Side-chain choices for a minibinder against a Holdemania DUF1934 protein

The surface this binder covered on the DUF1934 domain-containing protein from Holdemania was a stretch of beta strands and their adjoining loops, with hydrophobic side chains lying among charged and polar ones. The binder, an 84-residue miniprotein, met it with two helices and nearby loops. All structures and outcomes here were computed rather than measured, so read every effect on binding as a prediction.

Target sequence: MISKPKQVRVVRTDLNTGQTECLCECACEVAGGNQLFYTETGPDRCPVRVEIQSQSITIQRQGEAVTTMFLVLHQRSVSRIQTEFGVFEIGNLTTLLEQTEDCWRVAYEIGEPGQPSDRFQIEWFFKEAEA

Starting binder sequence: MKISKKTKRFIKLEVNKIAKAFRERKKKNPKFNPAKTYSPSELRSIARLFVKVLIQFFTPPPEPVEDLIKEFDKILIKALKKID

Predicted complex (target, then binder):
């Protein structure tokens, strides 16, 4: 089913402090109910692709480095930073993944097992664009 | 510019992840010497890129980005010398 063009508001929350940040609010495309495409606003204008499935979400940002977050619910996984100097990896543990018609939400921890971790949540809030 | 102790601790943790990756590479290739492989300008570029990536994934520290890059570079150089 082809839906009308959408708008997305992307919010990141630092779960350790409660601080929130709107990363962008912009036009987006959603394909097949589970693939999201948008370009972040701001000077870098970074293309982003998100693919959500029942147990996983992949977030790829094509900036100066290509970053790919691969998050699998209740599992540790590896996100990658691809640079001209090599590929660098960041370990994650995904603690929440939810999909509704109006919102995609993922929560995760970054860090090694047995150490204090950074905890974050990313939310994509969708609404229909009005003509 | 002055970098808070909290921010220095954050940078050290992230640099240690890079150092770990280089130590693993050195285990596979004992001739690899990261302190010799990268020029000072290349190390500064790595620091810049990593800081920019980190502030996209994490809540950015309050200090100016250029100060974060300088501190990251400084700590990275120290960490790589310990691998030798």
């Amino acid at each position: 089913m082809i839906s009308k063009p959408k708008q997305v508001r992307v919010v990141r929350t630092d779960l350790n402090t409660g601080q929130t940040e709107c990363l962008c609010e912009c036009a987006c495309e959603v394909a097949g109910g589970n693939q999201l495409f948008y370009t972040e606003t701001g000077p870098d204008r970074c293309p982003v692709r998100v693919e959500i499935q029942s147990q996983s979400i992949t977030i790829q940002r094509q900036g100066e480095a290509v970053t790919t977050m691969f998050l699998v619910l209740h599992q540790r996984s590896v996100s990658r930073i691809q640079t001209e100097f090599g590929v660098f990896e960041i370990g994650n543990l995904t603690t929440l993944l939810e999909q509704t018609e109006d919102c995609w939400r993922v929560a995760y921890e970054i860090g090694e097992p047995g150490q204090p971790s950074d905890r974050f949540q990313i939310e994509w809030f969708f609404k229909e664009a009005e003509a | 510019m002055k970098i808070s102790k909290k921010t220095k601790r954050f940078i050290k943790l992230e640099v240690n992840k890079i150092a770990k990756a280089f130590r693993e590479r050195k285990k596979k290739n004992p001739k690899f010497n990261p302190a010799k492989t990268y020029s000072p300008s290349e190390l500064r570029s790595i620091a810049r890129l990593f800081v920019k990536v980190l502030i996209q994934f994490f809540t950015p520290p309050p200090e100016p980005v250029e100060d974060l890059i300088k501190e990251f570079d400084k700590i990275l150089i120290k960490a790589l010398k310990k691998i030798d």

Each design was made from the best one so far, which I call the baseline, and compared with it.

As a result of L49F, predicted affinity toward the target was lost relative to the starting binder. Leu49, on the binder's second helix, had rested against the target's Glu64, Ala65 and Thr83. The phenylalanine variant could not be placed reliably on the target, so its contacts were unknown, but a rigid ring may have been too bulky for that spot.

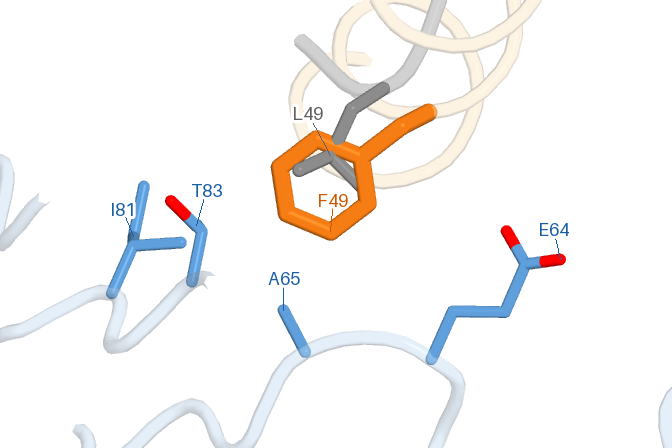
L49F is shown with the old side chain in gray, the new one in orange, and target residues Glu64, Ala65, Ile81 and Thr83 in blue. Dashes in these pictures mark polar contacts in a single prediction; the description keeps to bonds found in a majority of the models.

When F10H+V53Y was introduced, modelled binding weakened. Phe10 on the first helix had only grazed target Asp118, while Val53 on the second sat against target Thr67 and Ile81. No dependable bound arrangement emerged. A tyrosine could have crowded the strands where a small valine had fitted, although the two replacements were not tested separately.

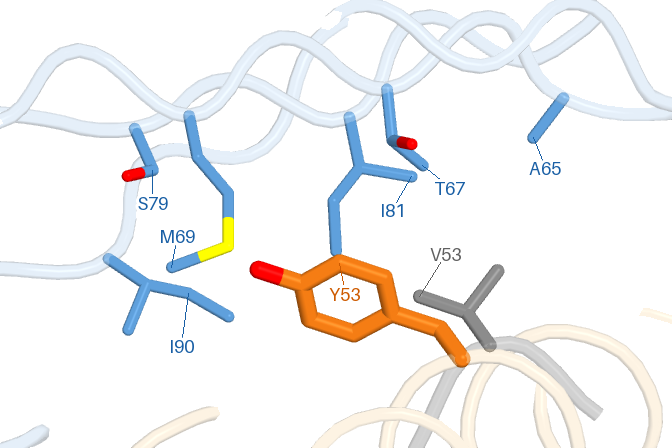
V53Y is shown among target residues including Thr67, Met69, Ile81 and Ile90.

Following F50A+F58E, the binder was predicted to hold the target less tightly. Phe50 on the second helix had leaned on target Ile81, and Phe58, in the following loop, had covered target Ile110, Asp118 and Phe120. The variant's position was uncertain. Stripping out aromatic surface and bringing a carboxylate near Asp118 were both plausible costs.

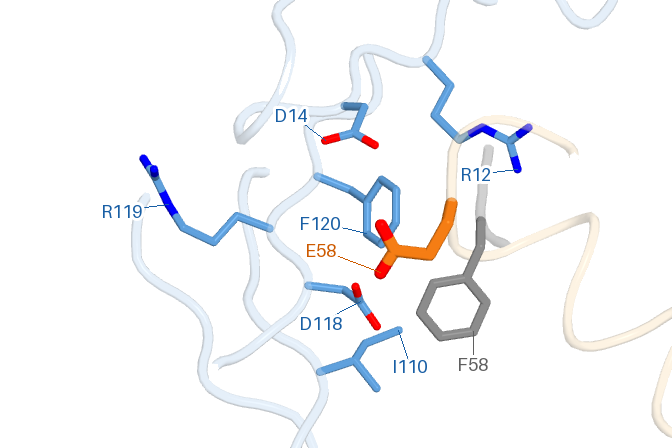
F58E, with the variant overlaid on the earlier design's pose, is shown near target Arg12, Ile110, Asp118 and Phe120.

So here was the deal with F10R+L49I: it bound better in the prediction, and it became the baseline. Ile49 stayed against target Glu64 and Thr83 and traded Ala65 for Phe85, while Arg10 found no steady partner. Elsewhere, binder Gln56 gained a hydrogen bond to target Thr67, and binder Phe57 reached target Ile90 but lost its backbone hydrogen bond to target Arg12. Binder Glu14 no longer sat close to the like-charged target Asp118, and the salt bridge from binder Lys20 to target Glu112 disappeared. Better aliphatic fit or friendlier electrostatics could have helped, but neither replacement could be credited alone.

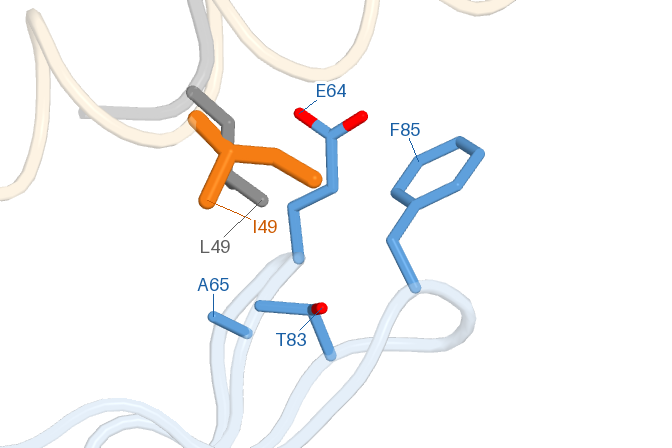
L49I is shown beside target Glu64, Ala65, Thr83 and Phe85.

With I49R, a great deal of predicted affinity was lost. Ile49 had nestled against target Glu64, Thr83 and Phe85, and the arginine variant gave no trustworthy complex. A nearby glutamate can make arginine look attractive, but this position seemed to need compact nonpolar packing, which a long, charged side chain supplies poorly.

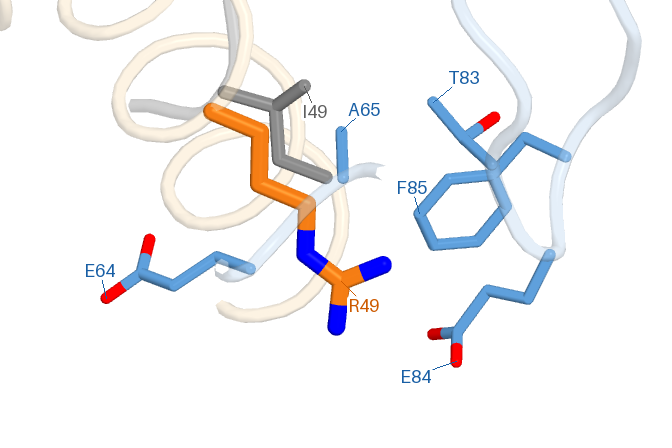
I49R is shown with target Glu64, Thr83, Glu84 and Phe85.

Once P60Y was introduced, computed binding weakened. Pro60, in the loop after the second helix, had only brushed target Arg12, and tyrosine made no lasting contact. Binder Ile49 also came off target Phe85, and binder Gln56 off target Thr67. Proline restricts the backbone, so it may have helped hold the neighboring interface in shape.

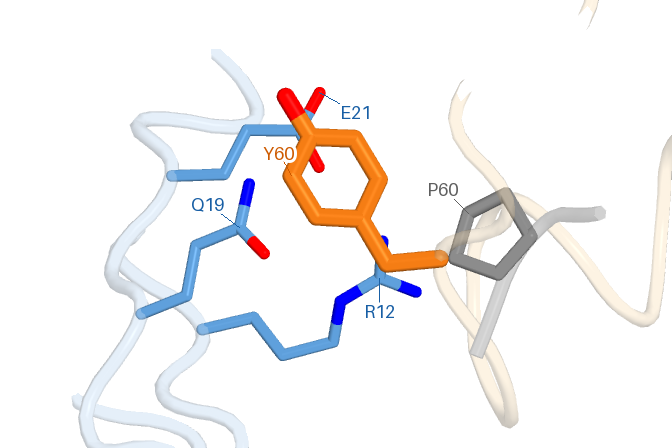
P60Y is shown near target Arg12, Gln19 and Glu21.

Following F57P, the binder was expected to bind far less tightly. Phe57, at the end of the second helix, had lain across target Thr67, Met69 and Ile90. No reliable placement was found for the variant. Proline removes both the aromatic ring and the backbone amide hydrogen, so packing and helix geometry probably suffered together.

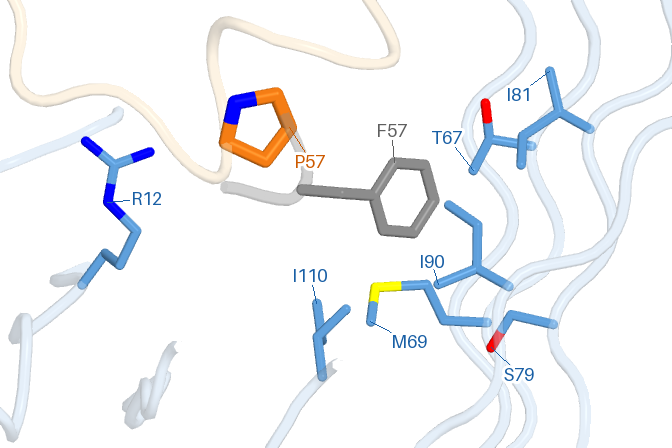
F57P is shown among target residues including Thr67, Met69, Ile81 and Ile90.

The story with I18L+F50T was that it bound far worse in the model. Ile18 on the first helix and Phe50 on the second had both pressed on target Phe88, and the variant had no convincing bound position. Replacing a large ring with small, polar threonine looked like the harsher change, but leucine's different branching could also have mattered.

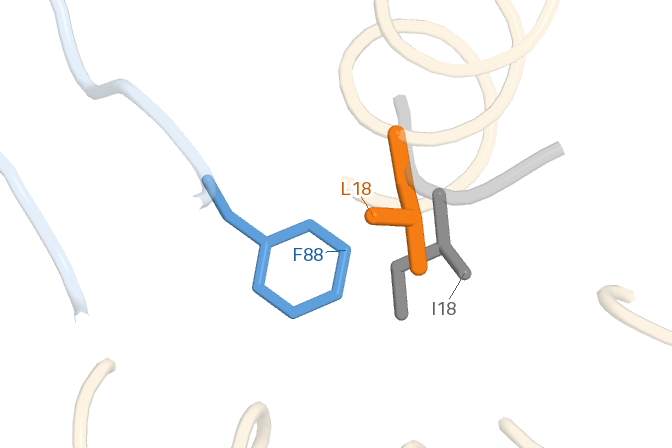
I18L is shown next to target Phe88.

As a result of F58V, predicted affinity fell sharply. In the baseline, Phe58 had spanned target Ile90, Ile110 and Asp118. Valine instead touched target Phe120 and made a backbone hydrogen bond to target Arg12, while binder Gln56 lost its packing against target Thr67. Being hydrophobic was apparently not enough here without the reach and breadth of the ring.

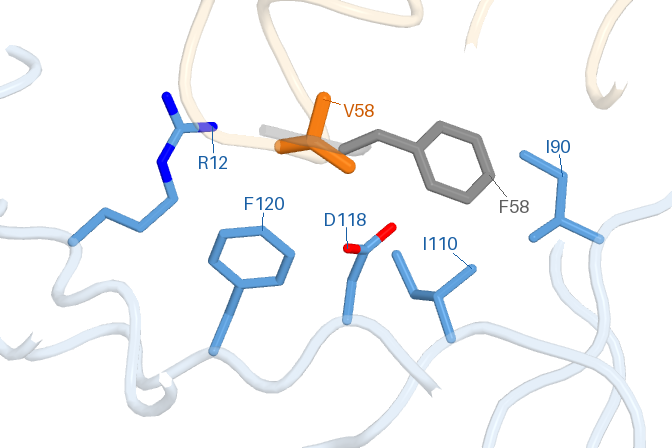
F58V is shown with target Arg12, Ile90, Ile110, Asp118 and Phe120.

When S45K was introduced, modelled binding improved, and the replacement was carried forward. Ser45 on the second helix had touched target Phe85. Lysine kept that contact, added packing against target Glu64 and formed a salt bridge with target Glu84. Its methylene chain and positive tip plausibly suited a loop where an aromatic residue sat beside an acidic one.

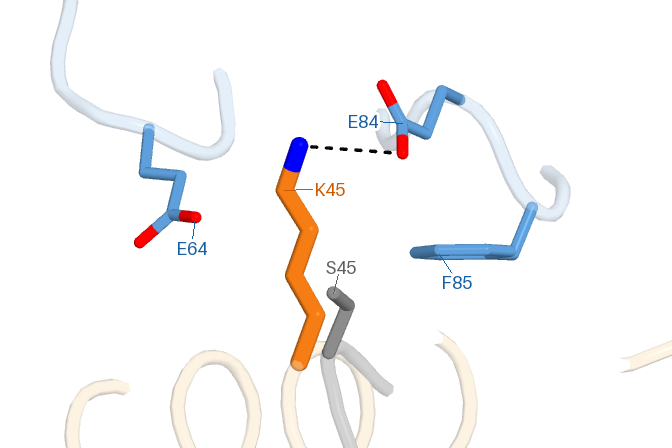
S45K is shown beside target Glu64, Glu84 and Phe85.

After Q56A, the binder was predicted to bind less tightly. Gln56 on the second helix had hydrogen bonded to target Arg61 and Thr67. Alanine kept the backbone bond to target Arg12 and touched Arg61, but had no amide for the side-chain bonds. Binder Phe57 also left target Ile90. Gains elsewhere, including a salt bridge from binder Arg10 to target Asp118, evidently did not compensate.

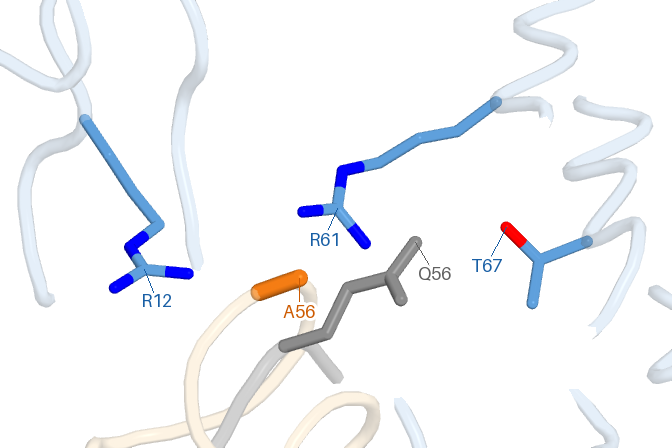
Q56A is shown with target Arg12, Arg61 and Thr67.

Here was the deal with K17A: it bound far better in the prediction, and it became the baseline. Lys17 on the first helix had only skimmed target Glu89 and Glu112, and alanine lay just as lightly against target Phe88, Glu89 and Ile90. The gains came nearby, where binder Arg9 and Arg10 formed salt bridges with target Asp118 and binder Leu13 settled on target Ile90. Binder Lys45, Lys52 and Phe58 gave up contacts with target Glu64, Asp44 and Ile90, respectively. My inference is that a small, helix-favoring residue let the first helix seat better against the target.

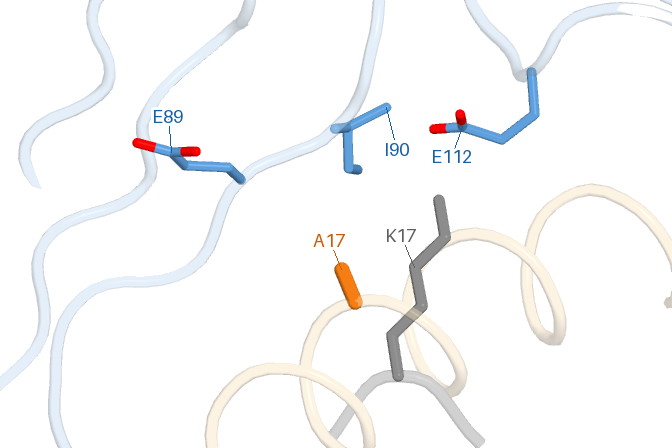
K17A is shown near target Glu89, Ile90 and Glu112.

As a result of R25S, predicted affinity was neither gained nor lost, so the baseline kept arginine. Arg25 on the first helix had donated a hydrogen bond to the backbone of target Phe85, whereas serine made no persistent contact. That bond seemed to be worth little, as often happens when water competes for the same groups.

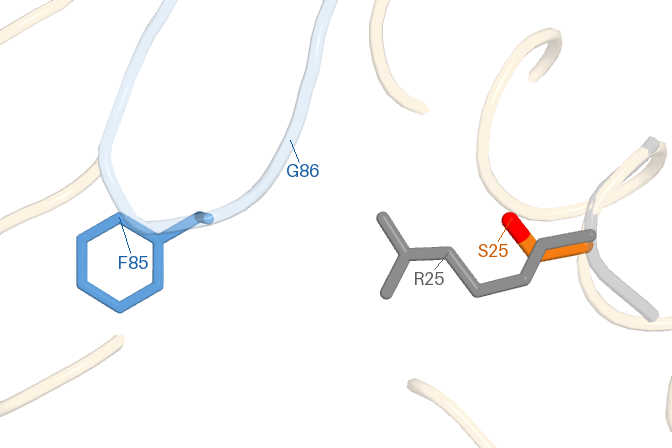
R25S is shown beside target Phe85 and Gly86.

With F50L introduced, computed binding weakened. Phe50 had been touching target Ile81, Thr83 and Phe88, and leucine held none of them steadily. Binder Arg10 gained a salt bridge with target Asp14, while binder Arg25 lost its bond to target Phe85. This replacement isolated position 50 and suggested that a smaller aliphatic group could not fill the ring's space.

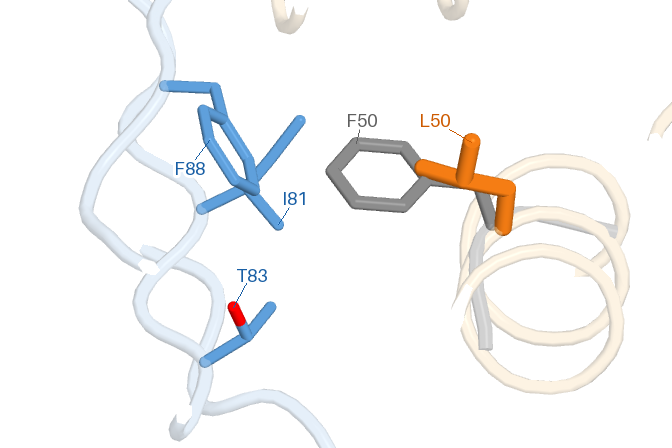
F50L is shown with target Ile81, Thr83 and Phe88.

Following R25T+I55E, the binder was expected to bind about as tightly as the baseline, which stayed unchanged. Threonine, like serine, dropped the hydrogen bond to target Phe85. Ile55 on the second helix had hardly reached target Arg12, and glutamate made a backbone hydrogen bond to it without forming a salt bridge. Binder Lys52 switched from target Glu64 to Asp44. These changes were either minor or offset one another.

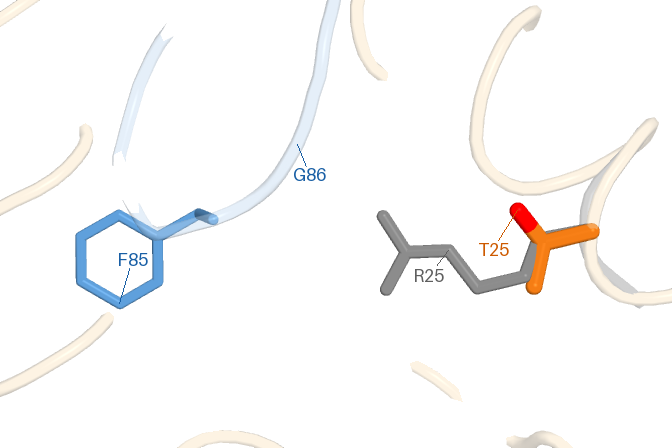
R25T is shown next to target Phe85 and Gly86.

As for L13K+E42K, it bound worse in the model. Leu13 on the first helix had rested on target Ile90 and Gly111. Lysine exchanged that packing for hydrogen bonds to the backbone of target Ile110 and Pro116 and a salt bridge with target Asp118. Position 42 on the second helix stayed against target Phe85. The new polar contacts may not have repaid the lost hydrophobic burial, though the charge reversal at 42 could also have contributed.

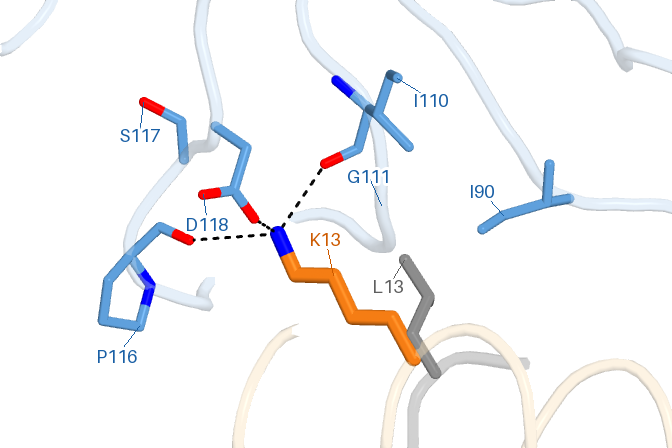
L13K is shown among target residues including Ile90, Ile110, Pro116 and Asp118.

With E42Q+K45T, predicted affinity was essentially unchanged, and neither replacement was kept. Both binder positions still lay against target Phe85, but the salt bridge from position 45 to target Glu84 was gone. That cautioned against attributing the earlier S45K gain entirely to charge. Threonine might have packed better than serine, or neutralizing binder Glu42 might have offset the loss.

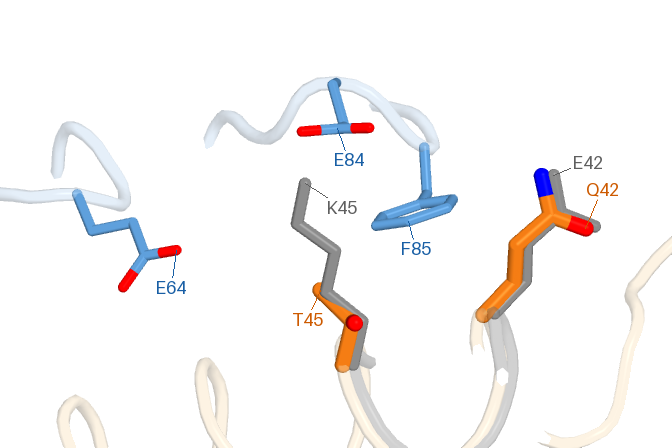
E42Q+K45T is shown with target Glu64, Glu84 and Phe85.

When I49V was introduced, modelled binding stayed about the same, and isoleucine remained. Ile49 had sat against target Glu64 and Phe85, while valine only grazed target Glu64, Ala65 and Thr83. Binder Arg48 lost its salt bridge to target Glu64, and binder Phe57 came off target Met69. The contacts did not explain why this cost so little, but a smaller beta-branched residue appeared acceptable.

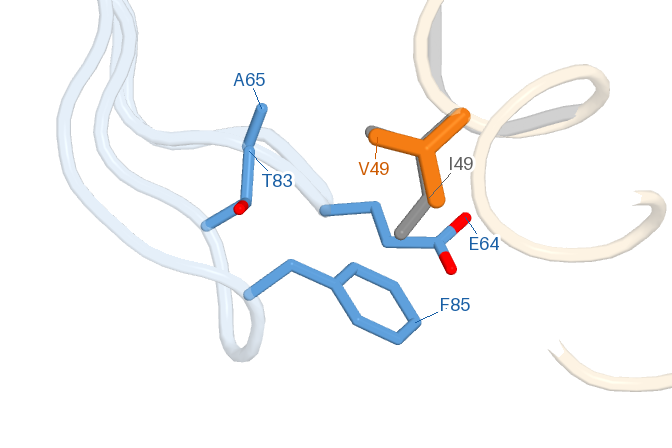
I49V is shown beside target Glu64, Ala65, Thr83 and Phe85.

Following I49F, the binder was predicted to bind far less tightly. Phenylalanine touched target Glu64 and Thr83 but lacked isoleucine's contact with target Phe85. Binder Arg48 lost its salt bridge with target Glu64 and binder Val53 left target Thr67, although binder Leu13 gained target Ile110. Together with L49F, this suggested that a ring here disturbed the seating of the second helix.

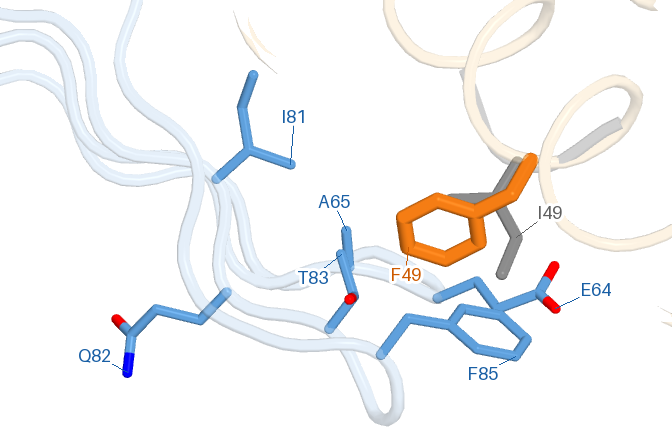
I49F is shown among target residues including Glu64, Ile81, Thr83 and Phe85.

The best design overall was F10R+K17A+S45K+L49I, which was predicted to bind far better than the starting binder.

Its sequence: MKISKKTKRRIKLEVNAIAKAFRERKKKNPKFNPAKTYSPSELRKIARIFVKVLIQFFTPPPEPVEDLIKEFDKILIKALKKID

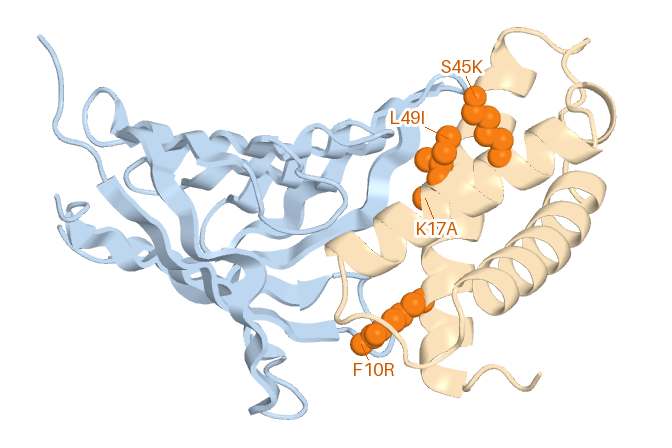
The whole final complex is shown with the target in pale blue, the binder in pale orange, and the side chains that differ from the start as orange spheres.

For this target, the predictions favored an aromatic core on the binder: Phe50 against target Ile81, Thr83 and Phe88, Phe57 across the strands around target Met69, and Phe58 over target Ile110 and Phe120. Beside it they favored a compact aliphatic residue at binder position 49, either isoleucine or valine, a hydrogen-bonding glutamine at 56, proline at 60 and a small alanine at 17. Binder Leu13, Ile18 and Val53 added nonpolar packing, though each was changed only as part of a pair.

The best design also met the target's acidic Asp118, Glu84 and Glu64 with arginines and lysines, but individual polar contacts were not always needed, and binder position 25 and the pair at 42 and 45 tolerated change. The predictions argued against shrinking the core rings, putting proline at 57, placing an aromatic ring or arginine at 49, or leaving a long lysine at 17.